# Antibody swaps against a Chamaesiphon DUF4926 protein

The surface this antibody Fv covers is mostly strands, mixing acidic and hydrophobic side chains and bordered by loops. It belongs to a DUF4926 domain-containing protein from an unclassified Chamaesiphon. Nothing here is measured: all structures and effects on binding are model predictions.

Target sequence: MKNPELFDVIELLIDLPAHSLCAGDRGAICEEYGNSQYEVEFTNSDGESIALVALSIDSFVIVWRSASKTWVPIAEKIQAILSALPEDNLSKVFEFARSVHNERISA

Starting heavy (HC) and light (LC) chains: VH: QVQLKESGPGLVAPSQSLSITCTVSGFSISDYTANWVRQPPEKGLEWLGMIYQAGSKLYNSALKSRLSITKDNSKSQVFLKMNSLQTDDTARYYCAMINFASDEYYWGQGTLVTVSA VL: NIMMTQSPSSLAVSAGEKVTMSCKSSQSLLIPGSDLNLFAWYQQKPGQSPKLLIYWASTRQSGVPDRFTGSGSGTDFTLTINSVQTEDLAVYYCHQFHTGSTFGGGTKLEIK

In silico complex, binder last:
Amino acid sequence: MKNPELFDVIELLIDLPAHSLCAGDRGAICEEYGNSQYEVEFTNSDGESIALVALSIDSFVIVWRSASKTWVPIAEKIQAILSALPEDNLSKVFEFARSVHNERISA
Amino acid sequence: QVQLKESGPGLVAPSQSLSITCTVSGFSISDYTANWVRQPPEKGLEWLGMIYQAGSKLYNSALKSRLSITKDNSKSQVFLKMNSLQTDDTARYYCAMINFASDEYYWGQGTLVTVSA
Amino acid sequence: NIMMTQSPSSLAVSAGEKVTMSCKSSQSLLIPGSDLNLFAWYQQKPGQSPKLLIYWASTRQSGVPDRFTGSGSGTDFTLTINSVQTEDLAVYYCHQFHTGSTFGGGTKLEIK
């Protein structure tokens, strides 16, 4: 997975109740700290800043790349999420994926 | 050679505005987070605010209504403006440039601002 | 706002002695899901600008002597000087950059 860059848009994978933010909320990278840590600015629907939060790369997925001005495809987002999961969680994902696949075949 | 130099008015009357310029040489400020910090005589450090690499700004909440921080990457300058000065705003004002990823940190020598009628 | 409380406010020791000073924050300074703390220690010698000693709570800045050790996590942080030298006469400030930025009130170190 490519490293996040300034101005990339990310989507949270975790809840941040101290900031009234939830998994799925989106923000933009505004600082690179090194050690896979980033500062992210979250905005409301009007574009106003509501939080600036330092986050580990494991806490989010990139959804839009500033350098190419492109949205990240769903398969790439899924791969990014999987790369951050421990083996037990990967097994659960595999079981679900197999179930979805089996439903398609039975049609 | 890296150098940060704060340039300010020295003496300001109460209720007036303060403008300080931090001029940087030896590196590109676009790669750094810029901070303004002040220190009243014989007292501790007080953070005023910052401007992130991407341009987002954050201010000390107690002072936010009086502060404005901007930068001009092409001129290698960072600006502090502070309104409605009072005598307890007398302090040495520092700029500091930080790049956490490259482990680089620079502080200016500070410029003394005295607020006196 | 995150409050930073340093203790003691001052201390005096003889050269060669071990010094420990404390900083407590009103909130955790950990990055969510991480063991990294948005916390630093600064040294300010008389008449000088502040100098960064330690960042990420325990990482020494380049050129900082090994006698300076930062430790702690979350809300409790410690700076230790493991054989104080006369040039260590300074005020030491803790600094959080987790939410905005806050300096502690400082610990003044004097050498007897």

Numbering is sequential along each chain, and residues without an HC or LC label are the target's. Each variant is built on the current lead, initially the starting design, and compared with it. Swaps carry forward only when their variant takes the lead.

## HC S to Y at position 56, HC F to L at position 100, LC I to L at position 31

Q: What comes of changing CDR-H2, CDR-H3 and CDR-L1 together?

A: Predicted binding is sharply reduced. In the lead, HC S56 hydrogen-bonds to E41, HC F100 rests on Y33, and LC I31 lies against Q37, A54 and L55. The variant cannot be placed reliably, and no single swap can be blamed.

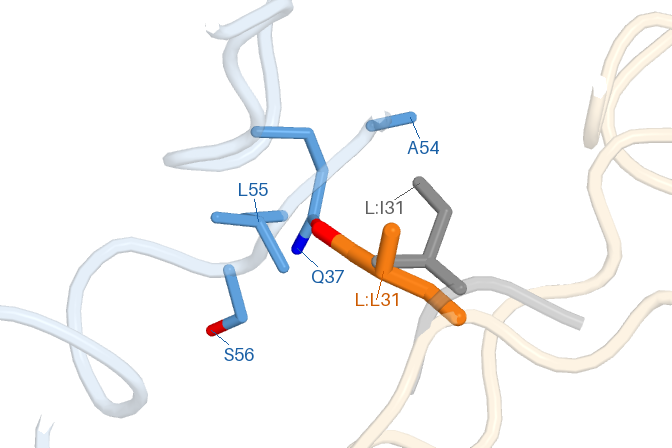
LC I to L at position 31 near Q37, A54 and L55, with the old side chain gray, the new orange and the target blue. Each close-up shows one of several predicted models, with close polar atoms joined by dashes; the text goes by what most predictions agree on, which may be fewer bonds.

## HC Y to K at position 52, LC L to V at position 38

Q: How does this pair in CDR-H2 and CDR-L1 fare?

A: It underperforms in silico. HC Y52 covers C30, E31, E39 and L52 and hydrogen-bonds to E39, while LC L38 only grazes Y33 and A54. The variant's placement is uncertain, but lysine may replace the broad ring poorly despite the nearby acids.

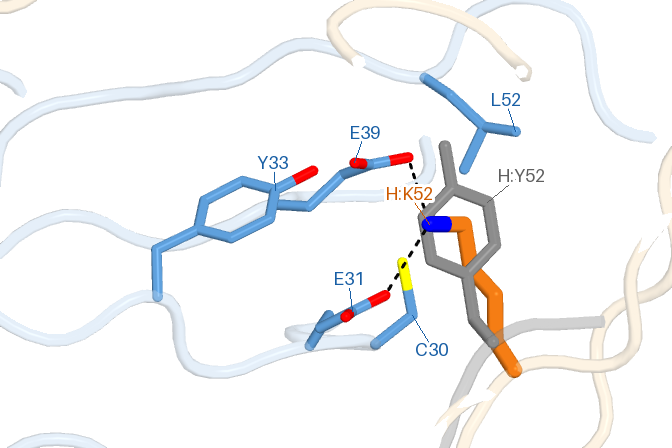
HC Y to K at position 52, near C30, E31, E39 and L52.

## HC F to H at position 100

Q: What does a smaller, more polar ring do in CDR-H3?

A: Predicted binding is unchanged. Histidine sits against Y33 as phenylalanine does, suggesting that either flat ring serves.

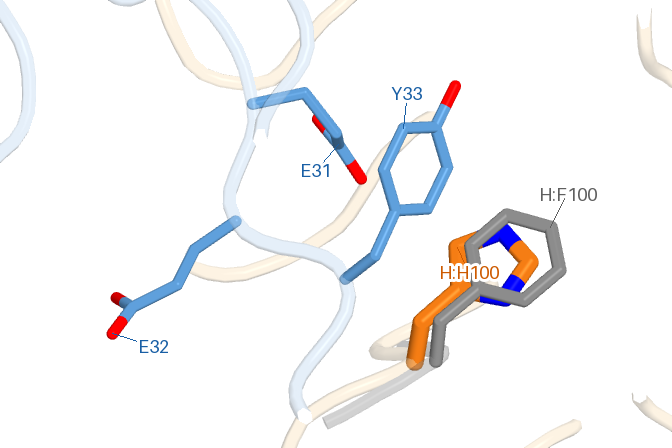
HC F to H at position 100, beside E31 and Y33.

## HC Y to F at position 52, HC F to R at position 100, LC F to Y at position 97

Q: What follows from altering aromatics in CDR-H2, CDR-H3 and CDR-L3?

A: The variant ties in silico. HC R100 keeps the Y33 contact and adds a salt bridge to E31. HC F52 retains its packing but cannot hydrogen-bond to E39, LC Y97 leaves Y33, and HC Q53 loses its backbone hydrogen bond to E31. Gains and losses may cancel.

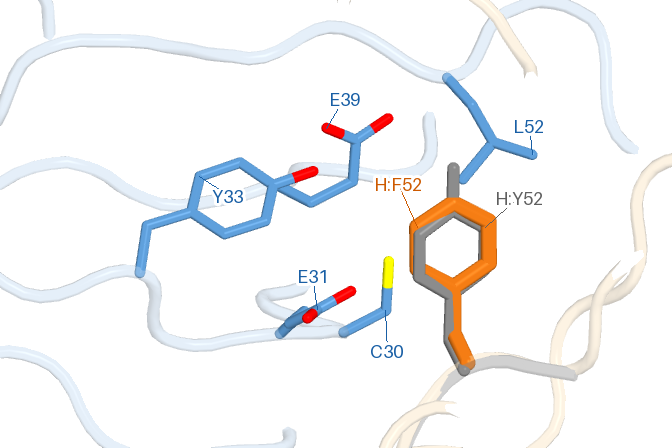
HC Y to F at position 52, near C30, E31, E39 and L52.

## HC L to I at position 58, LC W to G at position 56

Q: How do an isomer in CDR-H2 and a glycine in CDR-L2 perform?

A: Predicted binding is reduced. HC I58 still meets L52, but LC G56 gives up the tryptophan's contacts with Y33 and Q37, and LC P32 leaves L16. The missing ring is the likelier cause, and new HC contacts with C30 and E31 do not compensate.

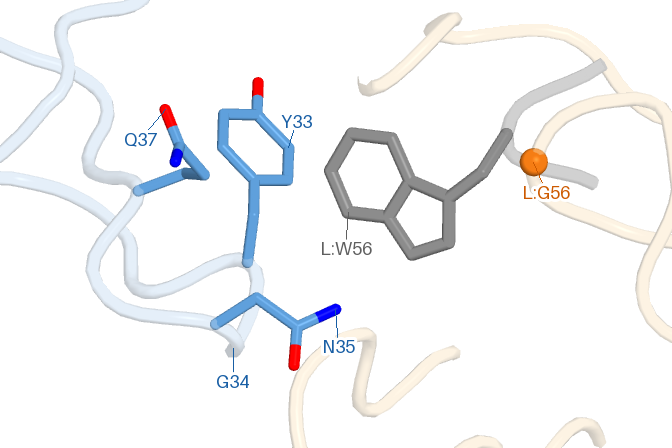
LC W to G at position 56, near Y33 and Q37.

## HC S to P at position 56

Q: What happens with proline in CDR-H2?

A: It outperforms serine in silico and becomes the current lead. A hydrogen bond to E41 gives way to packing against C30 and E41. The compact ring probably fits this spot well and may also stiffen the loop.

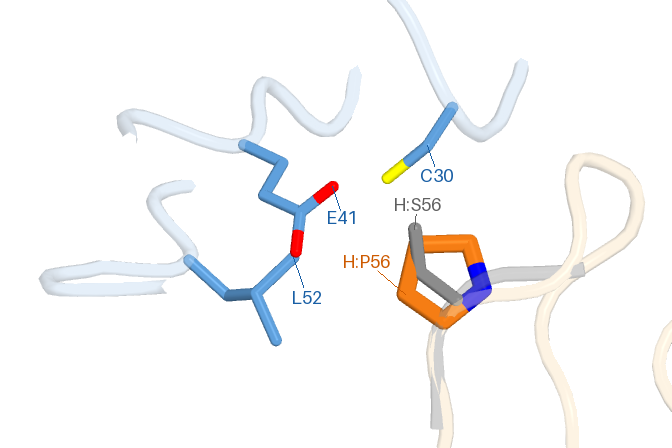
HC S to P at position 56, near C30, E41 and L52.

## HC F to Y at position 100

Q: Does a hydroxyl on this CDR-H3 ring matter?

A: Predicted binding stays level. Both rings lie against E31 and Y33, and the hydroxyl finds no new partner.

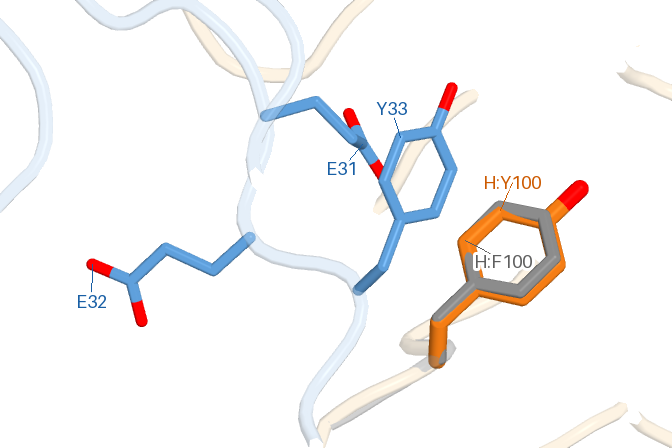
HC F to Y at position 100, beside E31 and Y33.

## HC A to E at position 101

Q: What does an acid do at this CDR-H3 position?

A: Predicted binding is unchanged. In the current lead, alanine just brushes E32, Y33 and G34. Glutamate presses against E32, where added contact may be offset by repulsion between like charges.

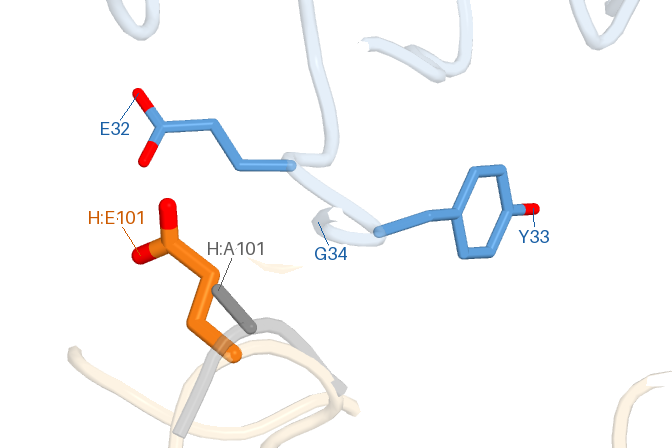
HC A to E at position 101, near E32, Y33 and G34.

## LC F to Y at position 97

Q: How does this CDR-L3 swap fare alone?

A: Predicted binding is improved, and the variant takes the lead. Both rings touch Y33, so the contacts leave the gain unexplained.

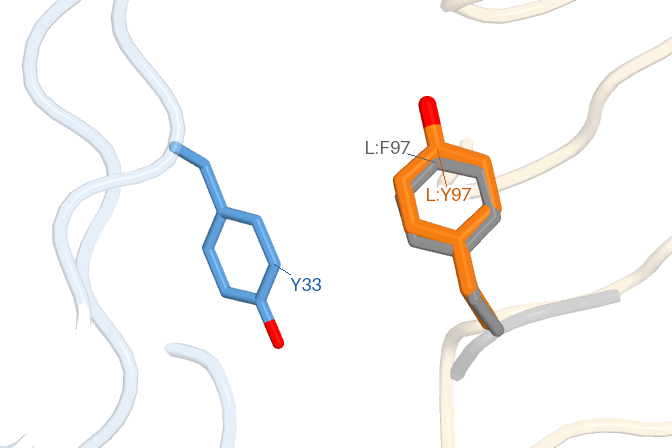
LC F to Y at position 97, beside Y33.

## HC A to G at position 54, HC P to D at position 56, LC I to L at position 31

Q: What do two CDR-H2 swaps and one in CDR-L1 do?

A: They underperform heavily in silico, with no dependable pose. In the current lead, HC A54 touches F7 and C30, with a backbone hydrogen bond to C30; HC P56 meets C30 and E41; and LC I31 covers Q37, A54 and L55. Glycine may loosen the loop and aspartate may repel E41. The LC swap has now featured in two large drops, though never alone.

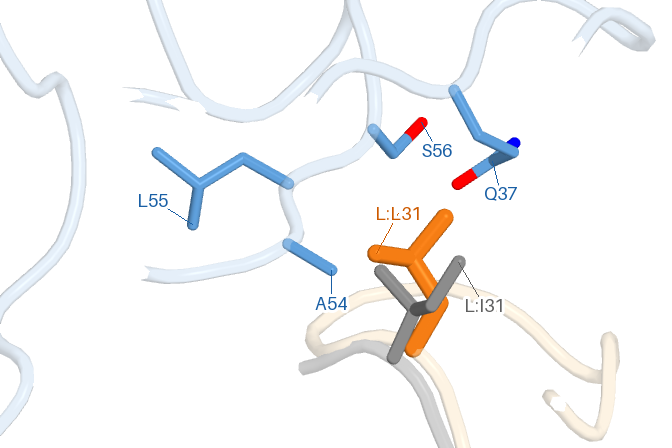
LC I to L at position 31 near Q37, A54 and L55, with the variant overlaid on the earlier design's pose.

## HC Y to F at position 52, HC Q to R at position 53, LC G to N at position 33

Q: How does this combination in CDR-H2 and CDR-L1 compare?

A: It outperforms in silico, and all three swaps carry forward. HC R53 stays on L6 and replaces a backbone hydrogen bond to E31 with salt bridges to E31 and E32. HC F52 keeps its packing without the E39 hydrogen bond, and LC N33 newly grazes I14 and S59.

Elsewhere, LC I31 gains S56, HC A54 loses its C30 backbone bond, and LC Y97 leaves Y33. Charge pairing is a plausible source of the gain, but it is not isolated.

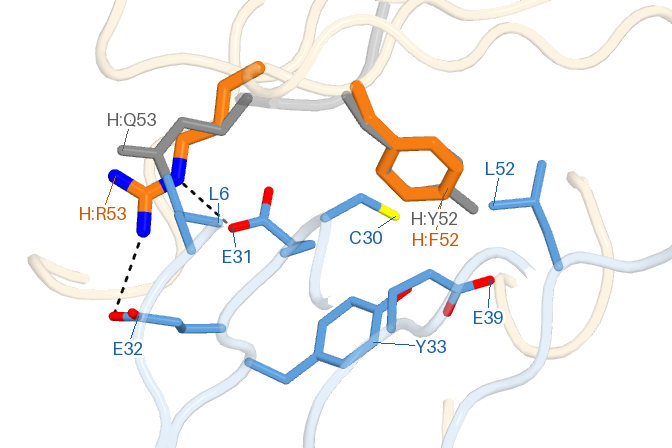
HC Y to F at position 52 and Q to R at position 53, near L6, E31, E32 and E39.

## HC F to L at position 100

Q: What does leucine do here in CDR-H3 on its own?

A: Predicted binding is reduced. Phenylalanine covers E31 and Y33, whereas leucine scarcely reaches Y33. HC R53 also loses its E31 salt bridge and LC L38 its contact with Y33, although HC A54 regains its backbone bond. Flat shape seems to matter more than hydrophobicity alone.

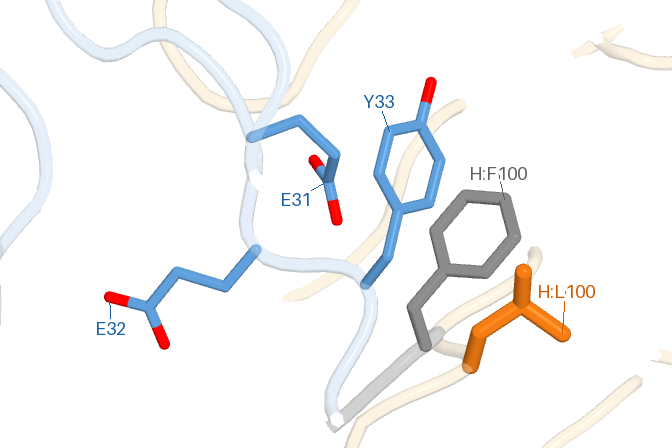
HC F to L at position 100, beside E31 and Y33.

## LC P to V at position 32, LC H to L at position 98

Q: What comes of aliphatic side chains in CDR-L1 and CDR-L3?

A: Predicted binding is improved, making this the current lead. LC V32 takes over proline's contact with L16, LC L98 brushes A54 where histidine had no steady contact, and LC I31 leaves S56. Both new residues suit their nonpolar neighbors, but these small shifts do not show which one helps.

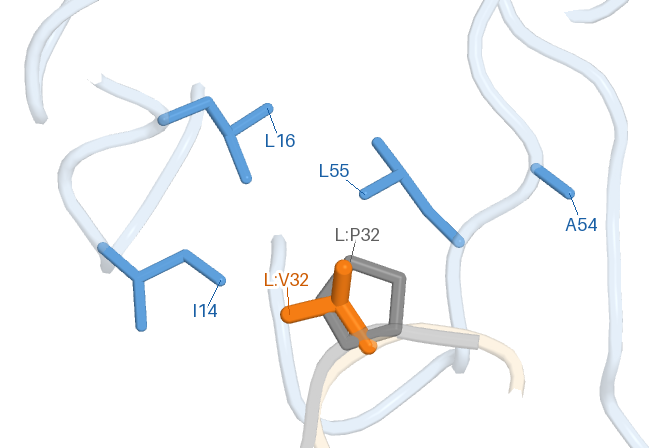
LC P to V at position 32, near I14 and L16.

## HC A to S at position 54

Q: What does a small polar residue do in CDR-H2?

A: It matches the current lead in silico. Serine keeps alanine's contacts with L6, F7 and C30 and hydrogen-bonds to the C30 backbone, perhaps only repaying the cost of taking a hydroxyl out of water.

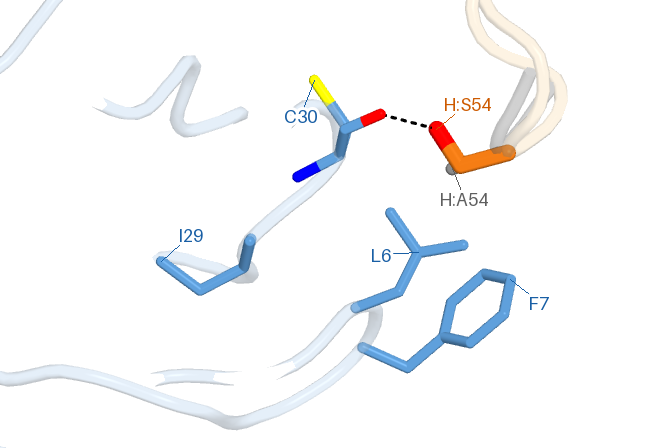
HC A to S at position 54, near L6, F7 and C30.

## HC T to S at position 33

Q: Does removing a methyl group in CDR-H1 matter?

A: Predicted binding holds steady. Threonine's hydrogen bond to E31 fades to a faint contact, and the HC R53 salt bridge to E31 goes too. Backbone bonds from HC A54 to C30 and HC A101 to E32 may compensate, along with LC Y97 returning to Y33.

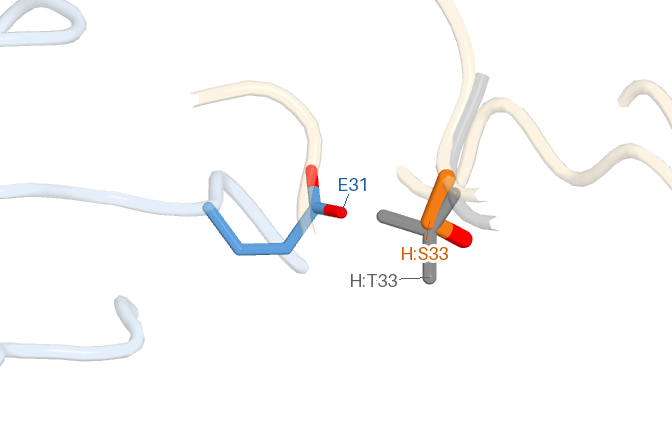
HC T to S at position 33, beside E31.

## LC L to W at position 36

Q: How does more bulk fare in CDR-L1?

A: Predicted binding is unchanged. Tryptophan meets N35 and Q37 just as leucine does, while LC W56 gains G34 and LC V32 loses L16. The extra size seems tolerated but unrewarded.

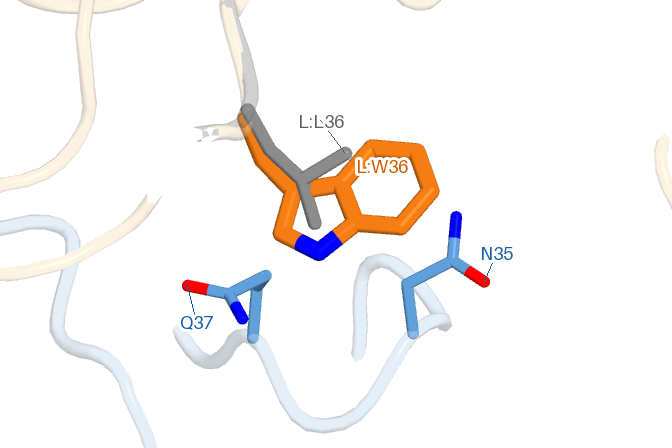
LC L to W at position 36, near N35 and Q37.

## HC P to W at position 56, LC N to E at position 33, LC L to Y at position 38

Q: What do larger residues do in CDR-H2 and CDR-L1?

A: The variant underperforms by a wide margin in silico. HC W56 adds F7 and an E41 hydrogen bond to proline's contacts. LC Y38 extends beyond Y33 to A54 and Q37, hydrogen-bonding to Q37, and LC E33 settles against D58.

However, HC F52 and HC A54 both lose C30, and LC I31 loses Q37. The bulky rings may displace these neighbors, and the acid may repel D58.

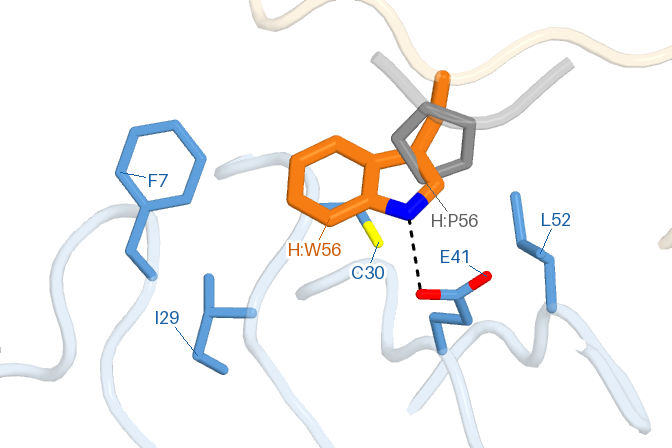
HC P to W at position 56, near F7, C30, E41 and L52.

## HC F to E at position 100

Q: What if an acid replaces the CDR-H3 ring?

A: Predicted binding is reduced. Glutamate keeps the Y33 contact but loses E31, and new contacts from HC A54 to C30 and HC A101 to E32 do not make up the difference. It lacks a broad flat face and is probably repelled by nearby acids.

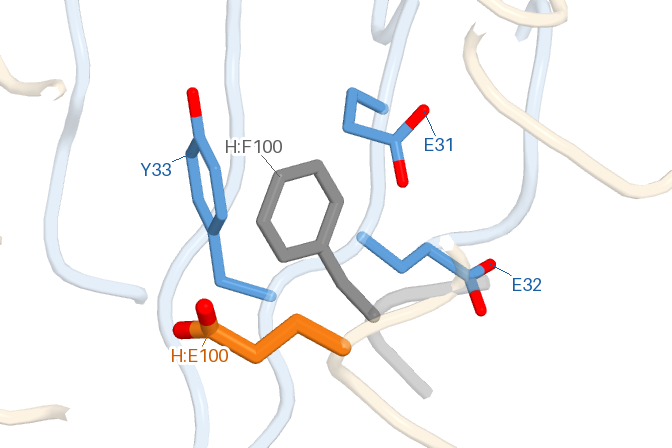
HC F to E at position 100, near E31, E32 and Y33.

## What this target wants from a binder

The best design carries HC F52, R53 and P56 with LC V32, N33, Y97 and L98. Its modelled interface is confident, and predicted binding is greatly improved over the start.

Final sequences: VH: QVQLKESGPGLVAPSQSLSITCTVSGFSISDYTANWVRQPPEKGLEWLGMIFRAGPKLYNSALKSRLSITKDNSKSQVFLKMNSLQTDDTARYYCAMINFASDEYYWGQGTLVTVSA VL: NIMMTQSPSSLAVSAGEKVTMSCKSSQSLLIVNSDLNLFAWYQQKPGQSPKLLIYWASTRQSGVPDRFTGSGSGTDFTLTINSVQTEDLAVYYCHQYLTGSTFGGGTKLEIK

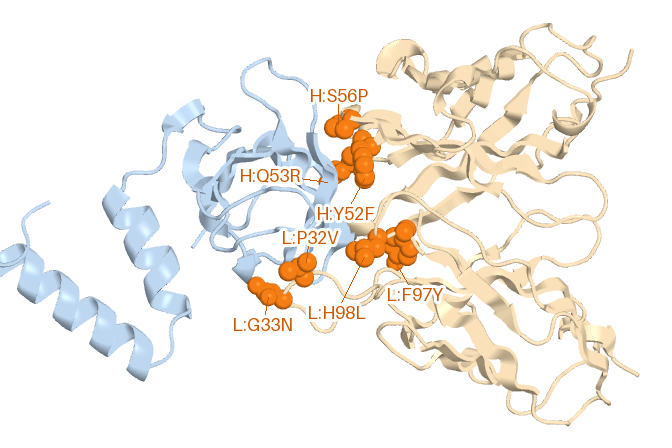
The final complex, with the target pale blue, the binder pale orange and changed side chains as orange spheres.

In CDR-H2, the predictions favor an aromatic at HC 52 over C30, E31, E39 and L52, a small residue at HC 54, and proline at HC 56. Arginine at HC 53 complements E31 and E32, though it is only tried alongside other swaps. HC T33 also bonds to E31, but serine does as well overall. HC 100 prefers a flat group against Y33: phenylalanine, tyrosine, histidine or possibly arginine.

On the light chain, they favor tyrosine at LC 97 and keeping LC W56 against Y33 and Q37. Aliphatic residues cover the rest: LC I31 on Q37, A54 and L55, LC V32 on L16, LC L36 on N35 and Q37, and LC L38 on Y33.

The predictions argue against leucine or glutamate at HC 100. With less certainty, since these swaps come in groups, they also discourage lysine at HC 52, bulk or an acid at HC 56, leucine at LC 31 and glycine at LC 56. Extra contacts can accompany poorer predicted binding, so check what each swap costs its neighbors.